# An antibody Fv against a Singulisphaera core-binding domain protein

The target is a core-binding (CB) domain-containing protein from Singulisphaera acidiphila; the sequence may represent just one domain.

Target sequence: MAIPILGPEFDMASSTYDPKTGKARVFFRYGGRQCNRTVKVKSARAADALCETIDQTIADLERGRLALPPDANIVTFIVSGGTVVQNTTQAASPEAVTLADLFERYRTDSPPHLEASTRKMQEIHFRRLLEVFPLKSVKAFDKAAAQEYVSRRVKQRYRGKPIQRETIAKELKTLRQAWSWIATRCQDVTPPTFVLERVMNSTRIAERPSGA

The site is a loop and the helices around it. The binder is an antibody Fv.

Starting design: VH: DVQLQESGPSLVKPSQTLSLTCSVTGDSDGARIISWIRKFPGNRLEYMGFVSRSGTTHYNPSLKSRISITRDTSKNQYYLDLNSVTTEDTATYYCANDERGYWGQGTLVTVSA VL: DIVLTQSPATLSVTPGNSVSLSCRASQSVYTDLHWYQQKSHESPRLLIKYTSERASGIPSRFSGSGSGTDFTLSINSVETEDFGMYFCQQSNTSPATFGGGTKLEIK

In silico complex, binder last:
């Protein structure tokens, strides 16, 4: 797949360094995607040097002075300065991520400029989702899992009243939005596969009478 | 590597609160979620709940009225409080990092009069 | 709650032979099924996550398979250090639950 060439003045790599942990989170763009990685570094100066290495490696890739090997993990390759193609955790499948982990990642790396009311609503929806699926993998969250969420949510009550269909739809919409955002960051999270309208249209909300 | 160590009393009287601490050392960046699990006599395991570094919690519904899981990120410590214990709460208690699958060594808590 | 039924309860094997351990769920857990090993006086150790993904440092003689409700842990050419308890765990829905365990012992 061809990756668009970005000009050299486009977004430079940056980092945030935590001296208590000895770790830096580096941020950069490649191929039209925003990427990040947390790495161990010895100092703030070392984090800055890593950002310079990242910038140089991206420039070399864009100018054709360095070739991306087939099946290389792009983030690992760039962060290493073009010397590491894969790490051992990426030889098999994408890293498995639970819903709880996805929401933690989203909290640290959410879209810029979200209004406070939006963030508050997202947190409410995250809590509702985790009540059903606290440890469920994102990889296994397909249409059937979304339908199961709806089926379980309609049996719950809030202050003695049934949960409204529109509320459940908003909860799943928030999940899709947060998930899609994290998936645009790098290749270790695959995008969502379910379509909200099809989940809500095919789920038998209220068509089954309560049992005895 | 992440290391987890449980600590707290080994004997608790019925009706009291069981309080345990999980101390996490090593690569704590990977310890976003800390869970508590217990193993009863007879090898039955029960997932109790978790807390994240941001403070998000989840509890097993069977324990929700009695359990509290909290953390102190400055100390990298995670806490389990289980209220109103009975002899049926006698178990070995573990803290674990879900993402890495690492468990502490466990601590046996006996609830008896 | 999702019940995980492990069989057999005890499995005796001569080192060098291969074995399969079964875990059946009372309802679908998709692929969110994990396997742990616990030896005497040790903490559980994650062997297989998400049905078939070996945890870091786990030898290739361990493998997992299955989906939905029917899962298998396979150990090819059992070694003496493999004896102990094996548990499956589902993380599909709350509460996460464990199987009752299979004891792997020397024949």
């Amino acid at each position: 797949m061809a990756i668009p060439i970005l000009g050299p003045e486009f977004d430079m790599a940056s980092s945030t360094y935590d001296p208590k942990t000895g770790k830096a989170r580096v941020f950069f763009r490649y191929g039209g995607r925003q990427c990040n990685r947390t790495v161990k570094v010895k100092s703030a100066r070392a984090a800055d040097a890593l950002c310079e290495t990242i910038d140089q490696t991206i420039a070399d890739l864009e100018r054709g002075r360095l070739a991306l090997p087939p099946d290389a993990n792009i983030v690992t390759f760039i962060v290493s300065g073009g010397t590491v193609v894969q790490n051992t955790t990426q030889a098999a499948s994408p890293e498995a991520v639970t819903l709880a982990d996805l929401f933690e990642r989203y909290r640290t790396d959410s879209p810029p400029h979200l209004e406070a009311s939006t963030r508050k609503m997202q947190e409410i929806h995250f809590r509702r989702l985790l009540e059903v699926f606290p440890l469920k993998s994102v990889k296994a969250f397909d249409k059937a899992a979304a339908q199961e969420y709806v089926s379980r949510r309609v049996k719950q009550r809030y202050r003695g009243k049934p949960i409204q269909r529109e509320t459940i739809a908003k909860e799943l919409k928030t999940l899709r939005q947060a998930w899609s955002w994290i998936a645009t960051r790098c290749q270790d999270v695959t995008p969502p596969t379910f379509v909200l309208e099809r989940v809500m249209n095919s789920t038998r909300i209220a068509e089954r009478p309560s049992g005895a | 590597d992440v290391q987890l160590q449980e600590s707290g009393p080994s004997l608790v009287k019925p009706s009291q609160t069981l309080s345990l601490t999980c101390s996490v050392t090593g690569d704590s960046d990977g310890a976003r979620i800390i869970s508590w699990i217990r193993k009863f006599p007879g090898n039955r395991l029960e997932y109790m709940g978790f807390v994240s570094r941001s403070g998000t919690t989840h509890y097993n519904p069977s324990l929700k009225s009695r359990i509290s899981i909290t953390r102190d990120t400055s100390k990298n410590q995670y806490y389990l409080d289980l209220n109103s214990v009975t002899t049926e709460d006698t178990a070995t208690y573990y803290c674990a990092n879900d993402e890495r699958g690492y468990w502490g060594q466990g601590t046996l808590v006996t609830v008896s009069a | 709650d999702i019940v995980l039924t492990q069989s057999p309860a005890t499995l005796s094997v001569t080192p060098g032979n291969s074995v399969s351990l079964s875990c059946r769920a009372s309802q679908s857990v998709y692929t969110d099924l994990h396997w742990y090993q616990q030896k005497s006086h040790e903490s559980p150790r994650l062997l297989i996550k998400y049905t078939s993904e070996r945890a870091s440092g786990i030898p290739s003689r361990f493998s997992g398979s299955g989906s939905g409700t029917d899962f298998t842990l396979s150990i090819n050419s059992v070694e003496t250090e493999d004896f102990g308890m094996y548990f499956c765990q589902q993380s599909n829905t709350s509460p996460a639950t464990f199987g009752g365990g299979t004891k792997l012992e020397i024949k």

Binder residues carry H: (heavy chain) or L: (light chain), and target residues have no prefix. Numbering is sequential along each chain. All structures and binding changes here are computed, not measured. Each candidate is compared with the parent, the best design so far.

## CDR-L3 and the Val132–Ser137 stretch

The first candidate is H:G30S + L:T93F + L:S94G. H:Gly30 has no stable contact, L:Thr93 rests on Phe133 and Arg152, and L:Ser94 touches Pro134 and makes a backbone hydrogen bond to Val132. The predicted effect is to strengthen binding, and this becomes the parent. L:Phe93 also reaches Glu148, L:Gly94 keeps the backbone bond, and H:Ser30 stays out of contact. H:Arg32 gains contacts too. The ring plausibly covers more surface, though no substitution is tested alone.

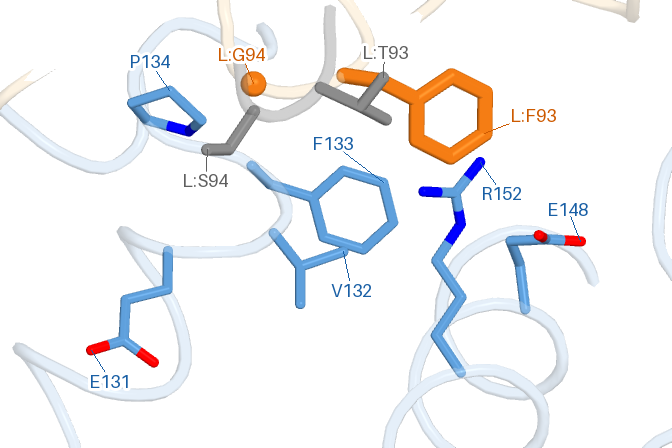
L:T93F + L:S94G near Val132, Phe133, Glu148 and Arg152, with old side chains gray, new ones orange and target residues blue. Throughout, dashed lines are the polar contacts of just the one model drawn; only those that persist from model to model count as bonds in the text.

Next comes L:D32F + L:K49F + L:S91G. L:Asp32 hydrogen-bonds to Ser137, L:Lys49 to the Pro94 backbone, and L:Ser91 lies against Leu135 while pairing backbones with Lys136. Were the binder to take these on, a large loss of binding is predicted. No reliable pose emerges; removing polar side chains that form hydrogen bonds is a possible cause.

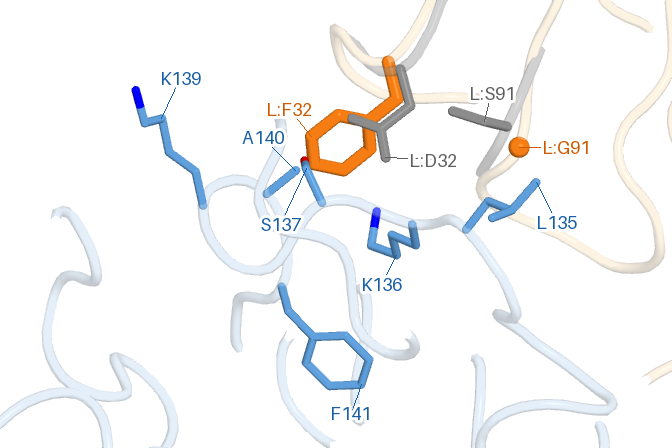
L:D32F + L:S91G overlaid on the parent's pose, near Leu135, Lys136 and Ser137.

H:F50I + H:H58N + L:D32V changes the ring covering Ala100, Pro134 and Leu135, the histidine on Pro134, and the Ser137 partner. The computed call is much weaker binding. The complex cannot be placed reliably. Valine cannot reproduce the aspartate's hydrogen bonds, and isoleucine may cover the hydrophobic patch less fully.

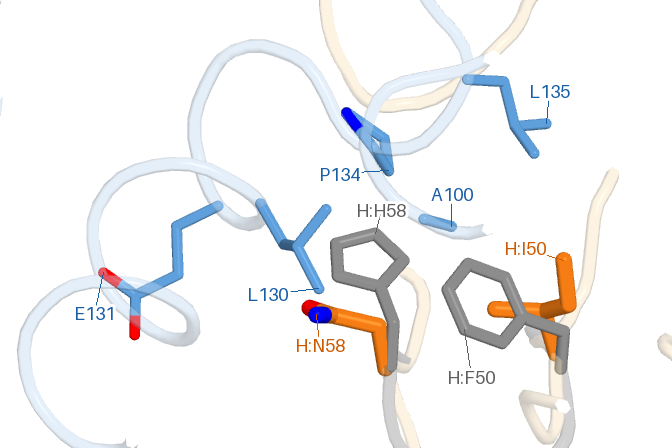
H:H58N + H:F50I overlaid on the parent's pose, near Ala100, Pro134 and Leu135.

In H:H58F + L:R54L + L:G94L, the outgoing H:His58 touches Pro134, L:Arg54 has no regular partner, and L:Gly94 bonds to Val132. The set is predicted to be strongly affinity-reducing. Its pose is uncertain, but leucine might crowd the close backbone approach.

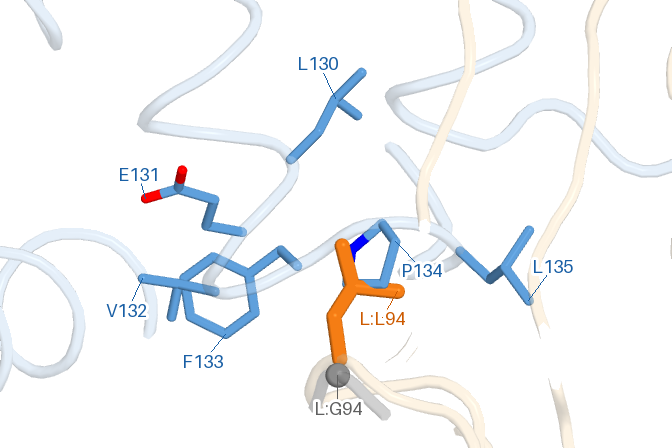
L:G94L overlaid on the parent's pose, near Val132, Phe133 and Pro134.

## CDR-H3 and the polar contacts

H:D98E + H:R100K replaces an aspartate grazing Leu135 and an arginine that touches Gln90 and forms a salt bridge with Glu95. With these, the binder is expected to bind more tightly, and the candidate becomes the parent. H:Glu98 now sits against Leu135, while H:Lys100 has no lasting contact. Longer reach at H:98 may help, but with other contacts lost, the gain is not fully explained.

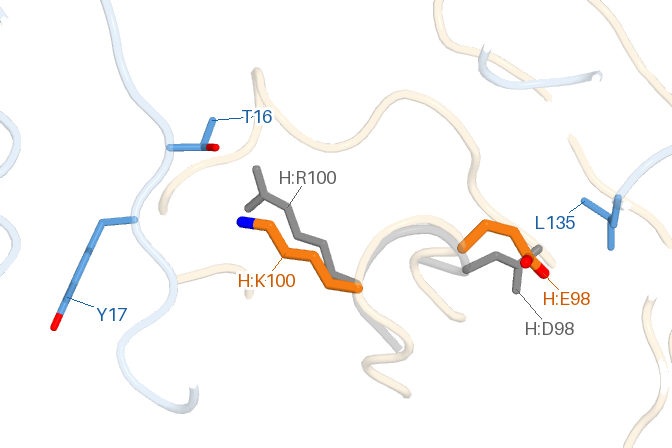
H:R100K + H:D98E near Thr16, Tyr17 and Leu135, with the old binder overlaid on the new pose.

H:D29I + H:T56L + L:N92Q alters the noncontacting H:Asp29 and the hydrogen-bond partners of Arg107 (H:Thr56) and Lys136 (L:Asn92). The modelled effect is to weaken binding greatly. Without a dependable pose, the cause cannot be assigned.

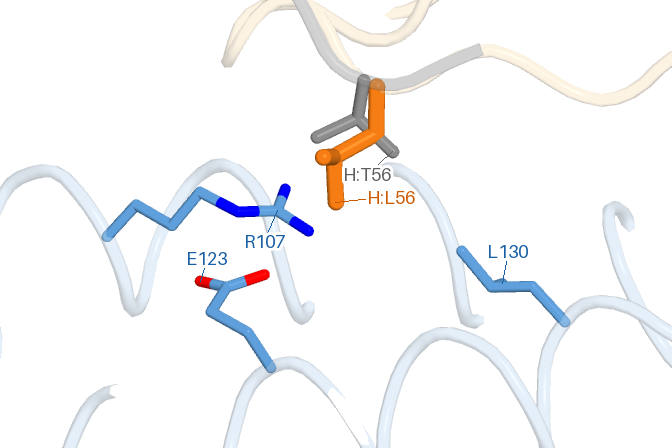
H:T56L overlaid on the parent's pose, near Arg107 and Leu130.

H:E99D + L:N92Q shortens a glutamate near the like-charged Asp101 and lengthens the Lys136 partner. The predicted result is a large loss of binding. L:Gln92 still bonds to Lys136, but the pose shifts and hydrogen bonds to Ser137 and Ala145 are lost. Both candidates with this glutamine fare poorly, suggesting that side-chain length matters here.

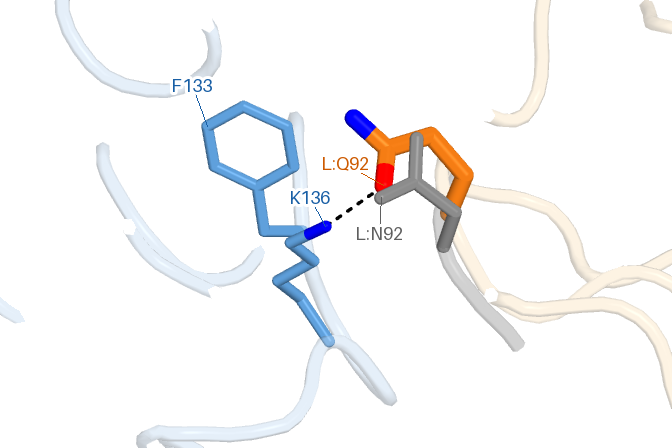
L:N92Q beside Phe133 and Lys136.

## The heavy-chain face and CDR-L1

In H:A31G + H:R53Y + H:H58N, the old alanine has no stable contact, the arginine brushes Glu104, and the histidine meets Pro134. The computed call is essentially unchanged binding, so the parent stays. H:Asn58 keeps Pro134 and bonds to the Leu130 backbone, while contacts with Arg105 and Lys139 disappear elsewhere. This tolerance points toward H:F50I or L:D32V in the earlier loss.

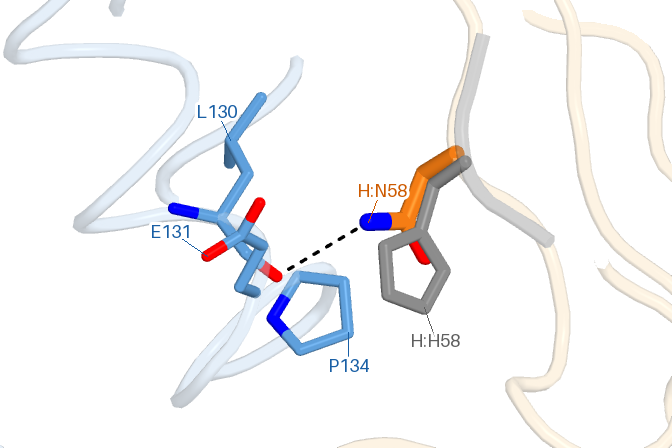
H:H58N beside Leu130, Glu131 and Pro134.

H:I33V + L:Y30L + L:S91D changes residues lying against Ala100, Ala144 and Ala145, and Leu135, respectively. The combination is predicted to be sharply affinity-reducing. No pose is trustworthy; placing a charge against the nonpolar Leu135 could be costly.

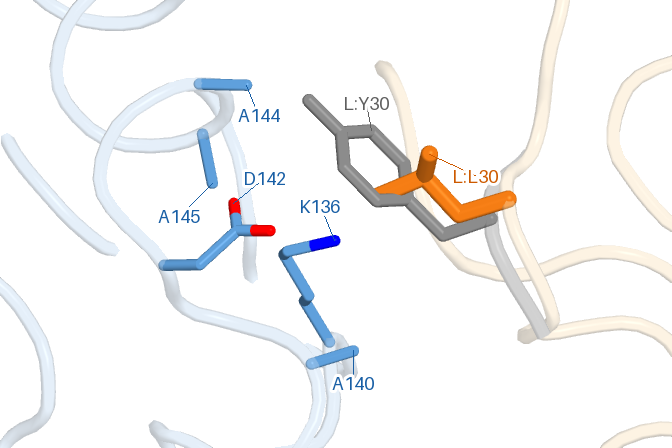
L:Y30L overlaid on the parent's pose, near Lys136, Ala144 and Ala145.

H:I33Y + L:A96P replaces the isoleucine on Ala100 and an alanine just reaching Leu135. With these, the binder is expected to bind less tightly. Both new residues contact Leu135, but the pose moves and H:Tyr47 and H:Glu98 lose it. The pair may compete for limited space.

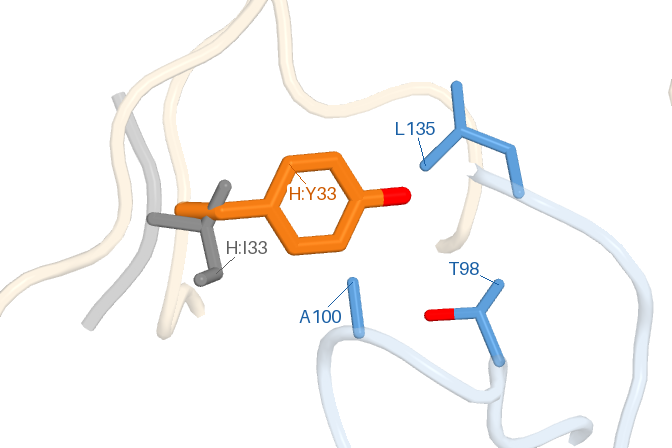
H:I33Y near Thr98, Ala100 and Leu135.

H:T56E + L:Y30R + L:S56G affects the Arg107 partner, the tyrosine on Ala144 and Ala145, and a serine without steady contacts. The predicted effect is to weaken binding severely. No convincing pose explains why, although glutamate might seem a natural match for Arg107.

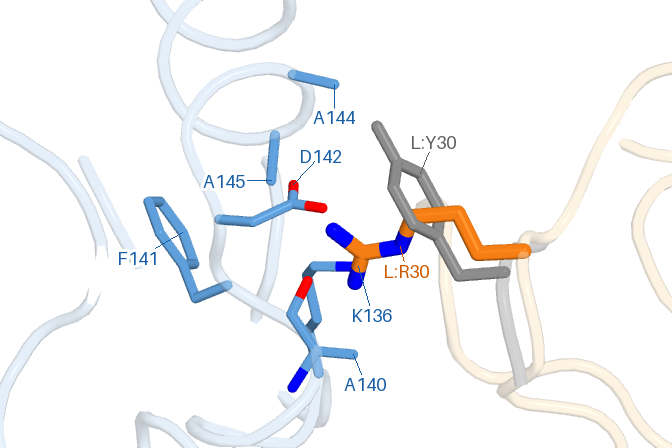
L:Y30R overlaid on the parent's pose, near Lys136, Ala144 and Ala145.

## The light-chain aromatics

L:Y30K + L:Y50L + L:F93Y replaces three rings: L:Tyr30 on Ala144 and Ala145, L:Tyr50 on Ala96 and Ser137, and L:Phe93 on Phe133, Glu148 and Arg152. The expected result is little change in binding, and the parent stays. L:Tyr93 preserves its neighbors, L:Leu50 meets Ser137 and Lys139, and L:Lys30 only grazes Lys136. New salt bridges to Glu95 and Lys136 may offset the lost packing.

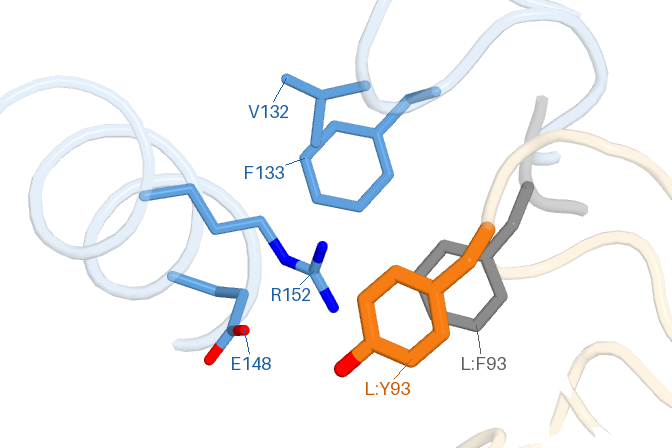
L:F93Y beside Phe133, Glu148 and Arg152.

H:R32K + L:Y30G + L:F93M revisits two of those rings, along with the arginine that pairs with Asp101 and rests on Glu104 and Arg105. The computed call is weaker binding. H:Lys32 hardly reaches Asp101, L:Gly30 has no stable contact, and L:Met93 loses Arg152. The thinner interface probably accounts for this.

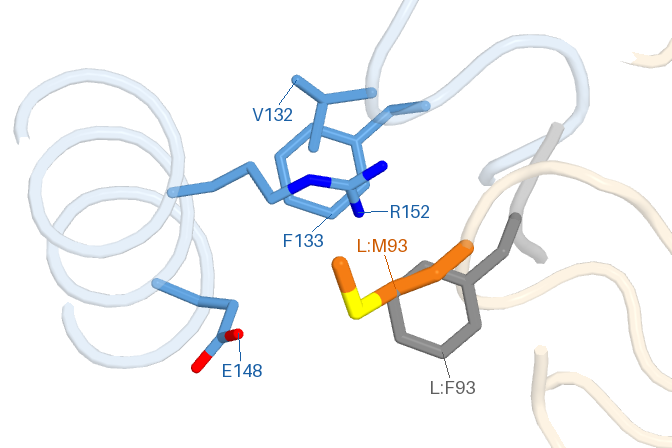
L:F93M beside Phe133, Glu148 and Arg152.

## The Arg107 helix and the central loop

H:T56L + L:D32E + L:S91T changes the partners of Arg107, Ser137 and Leu135, respectively. The set is predicted to be affinity-enhancing and becomes the parent. H:Leu56 nestles among Phe103, Arg107 and Leu130, while H:Ser54 takes up hydrogen bonding to Arg107. L:Glu32 keeps the Ser137 bonds and touches Lys136; L:Thr91 retains the serine's contacts. Extra nonpolar packing with preserved polar bonds is a likely reason. The earlier loss involving H:T56L thus probably arose from its companions.

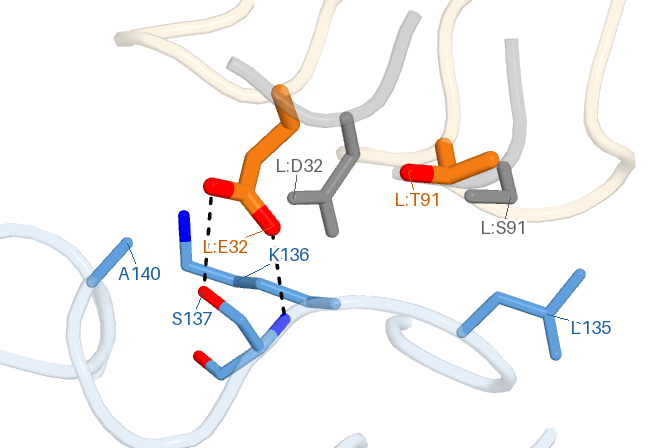
L:D32E + L:S91T beside Leu135, Lys136 and Ser137.

H:R32Q + H:E99R + L:G94M replaces the Asp101 salt-bridge partner, the glutamate near Glu95 and Asp101, and the glycine bonded to Val132. With these, the binder is expected to bind far less tightly. H:Arg99 pairs with Asp101 and L:Met94 adds contacts with Pro134 and Leu135, but H:Gln32 only skims Glu104. Losing H:Arg32 or enlarging L:94 may outweigh the new contacts.

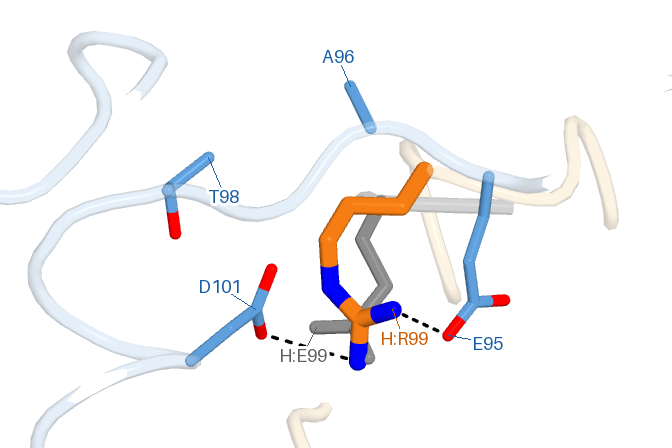
H:E99R near Glu95, Thr98 and Asp101.

H:I33Y + H:H58F changes the isoleucine on Ala100 and Asp101 and the histidine on Pro134. The predicted effect is to leave binding about as it is, so the parent stays. Those contacts persist, and H:Tyr33 adds Leu135 and a hydrogen bond to Thr98. Both rings appear tolerated here, casting suspicion on their earlier companions, notably L:A96P and L:G94L.

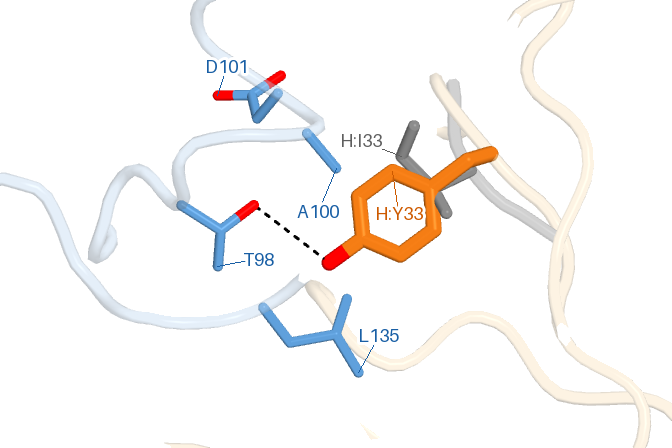
H:I33Y near Thr98, Ala100, Asp101 and Leu135, with the old binder overlaid on the new pose.

## The interface as a whole

The best design carries H:G30S + H:T56L + H:D98E + H:R100K + L:D32E + L:S91T + L:T93F + L:S94G. It has a confidently modelled interface and is predicted to bind far better than the start.

Final design: VH: DVQLQESGPSLVKPSQTLSLTCSVTGDSDSARIISWIRKFPGNRLEYMGFVSRSGLTHYNPSLKSRISITRDTSKNQYYLDLNSVTTEDTATYYCANEEKGYWGQGTLVTVSA VL: DIVLTQSPATLSVTPGNSVSLSCRASQSVYTELHWYQQKSHESPRLLIKYTSERASGIPSRFSGSGSGTDFTLSINSVETEDFGMYFCQQTNFGPATFGGGTKLEIK

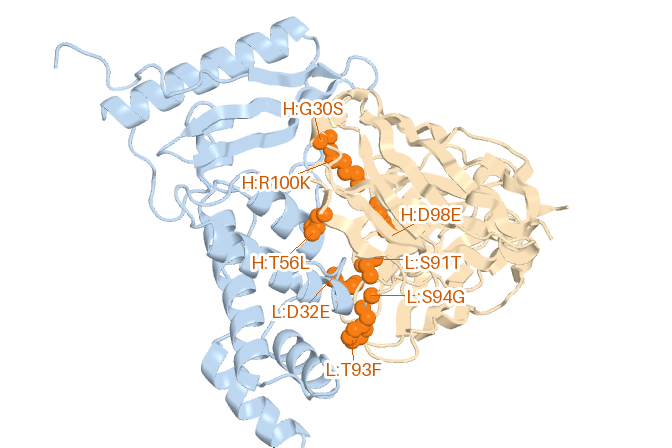
The whole final complex, with the target pale blue, the binder pale orange and side chains that differ from the start as orange spheres.

Because substitutions come in groups, the preferences are inferences. Along the target loop, the predictions favor an acid at L:32 for Ser137, serine or threonine at L:91 against Leu135, asparagine at L:92 for Lys136, and glycine at L:94 beside Val132. They favor an aromatic ring at L:93 over Phe133 and Arg152. On the heavy chain, they favor arginine at H:32 for Asp101, phenylalanine at H:50 over Ala100 and Leu135, and leucine at H:56 against Phe103 and Leu130, with H:Ser52 and H:Ser54 bonding to Glu104. H:33 and H:58 allow some variation.

The predictions argue against hydrophobic residues at L:32, glycine or aspartate at L:91, glutamine at L:92, bulky side chains at L:94, and giving up H:Arg32.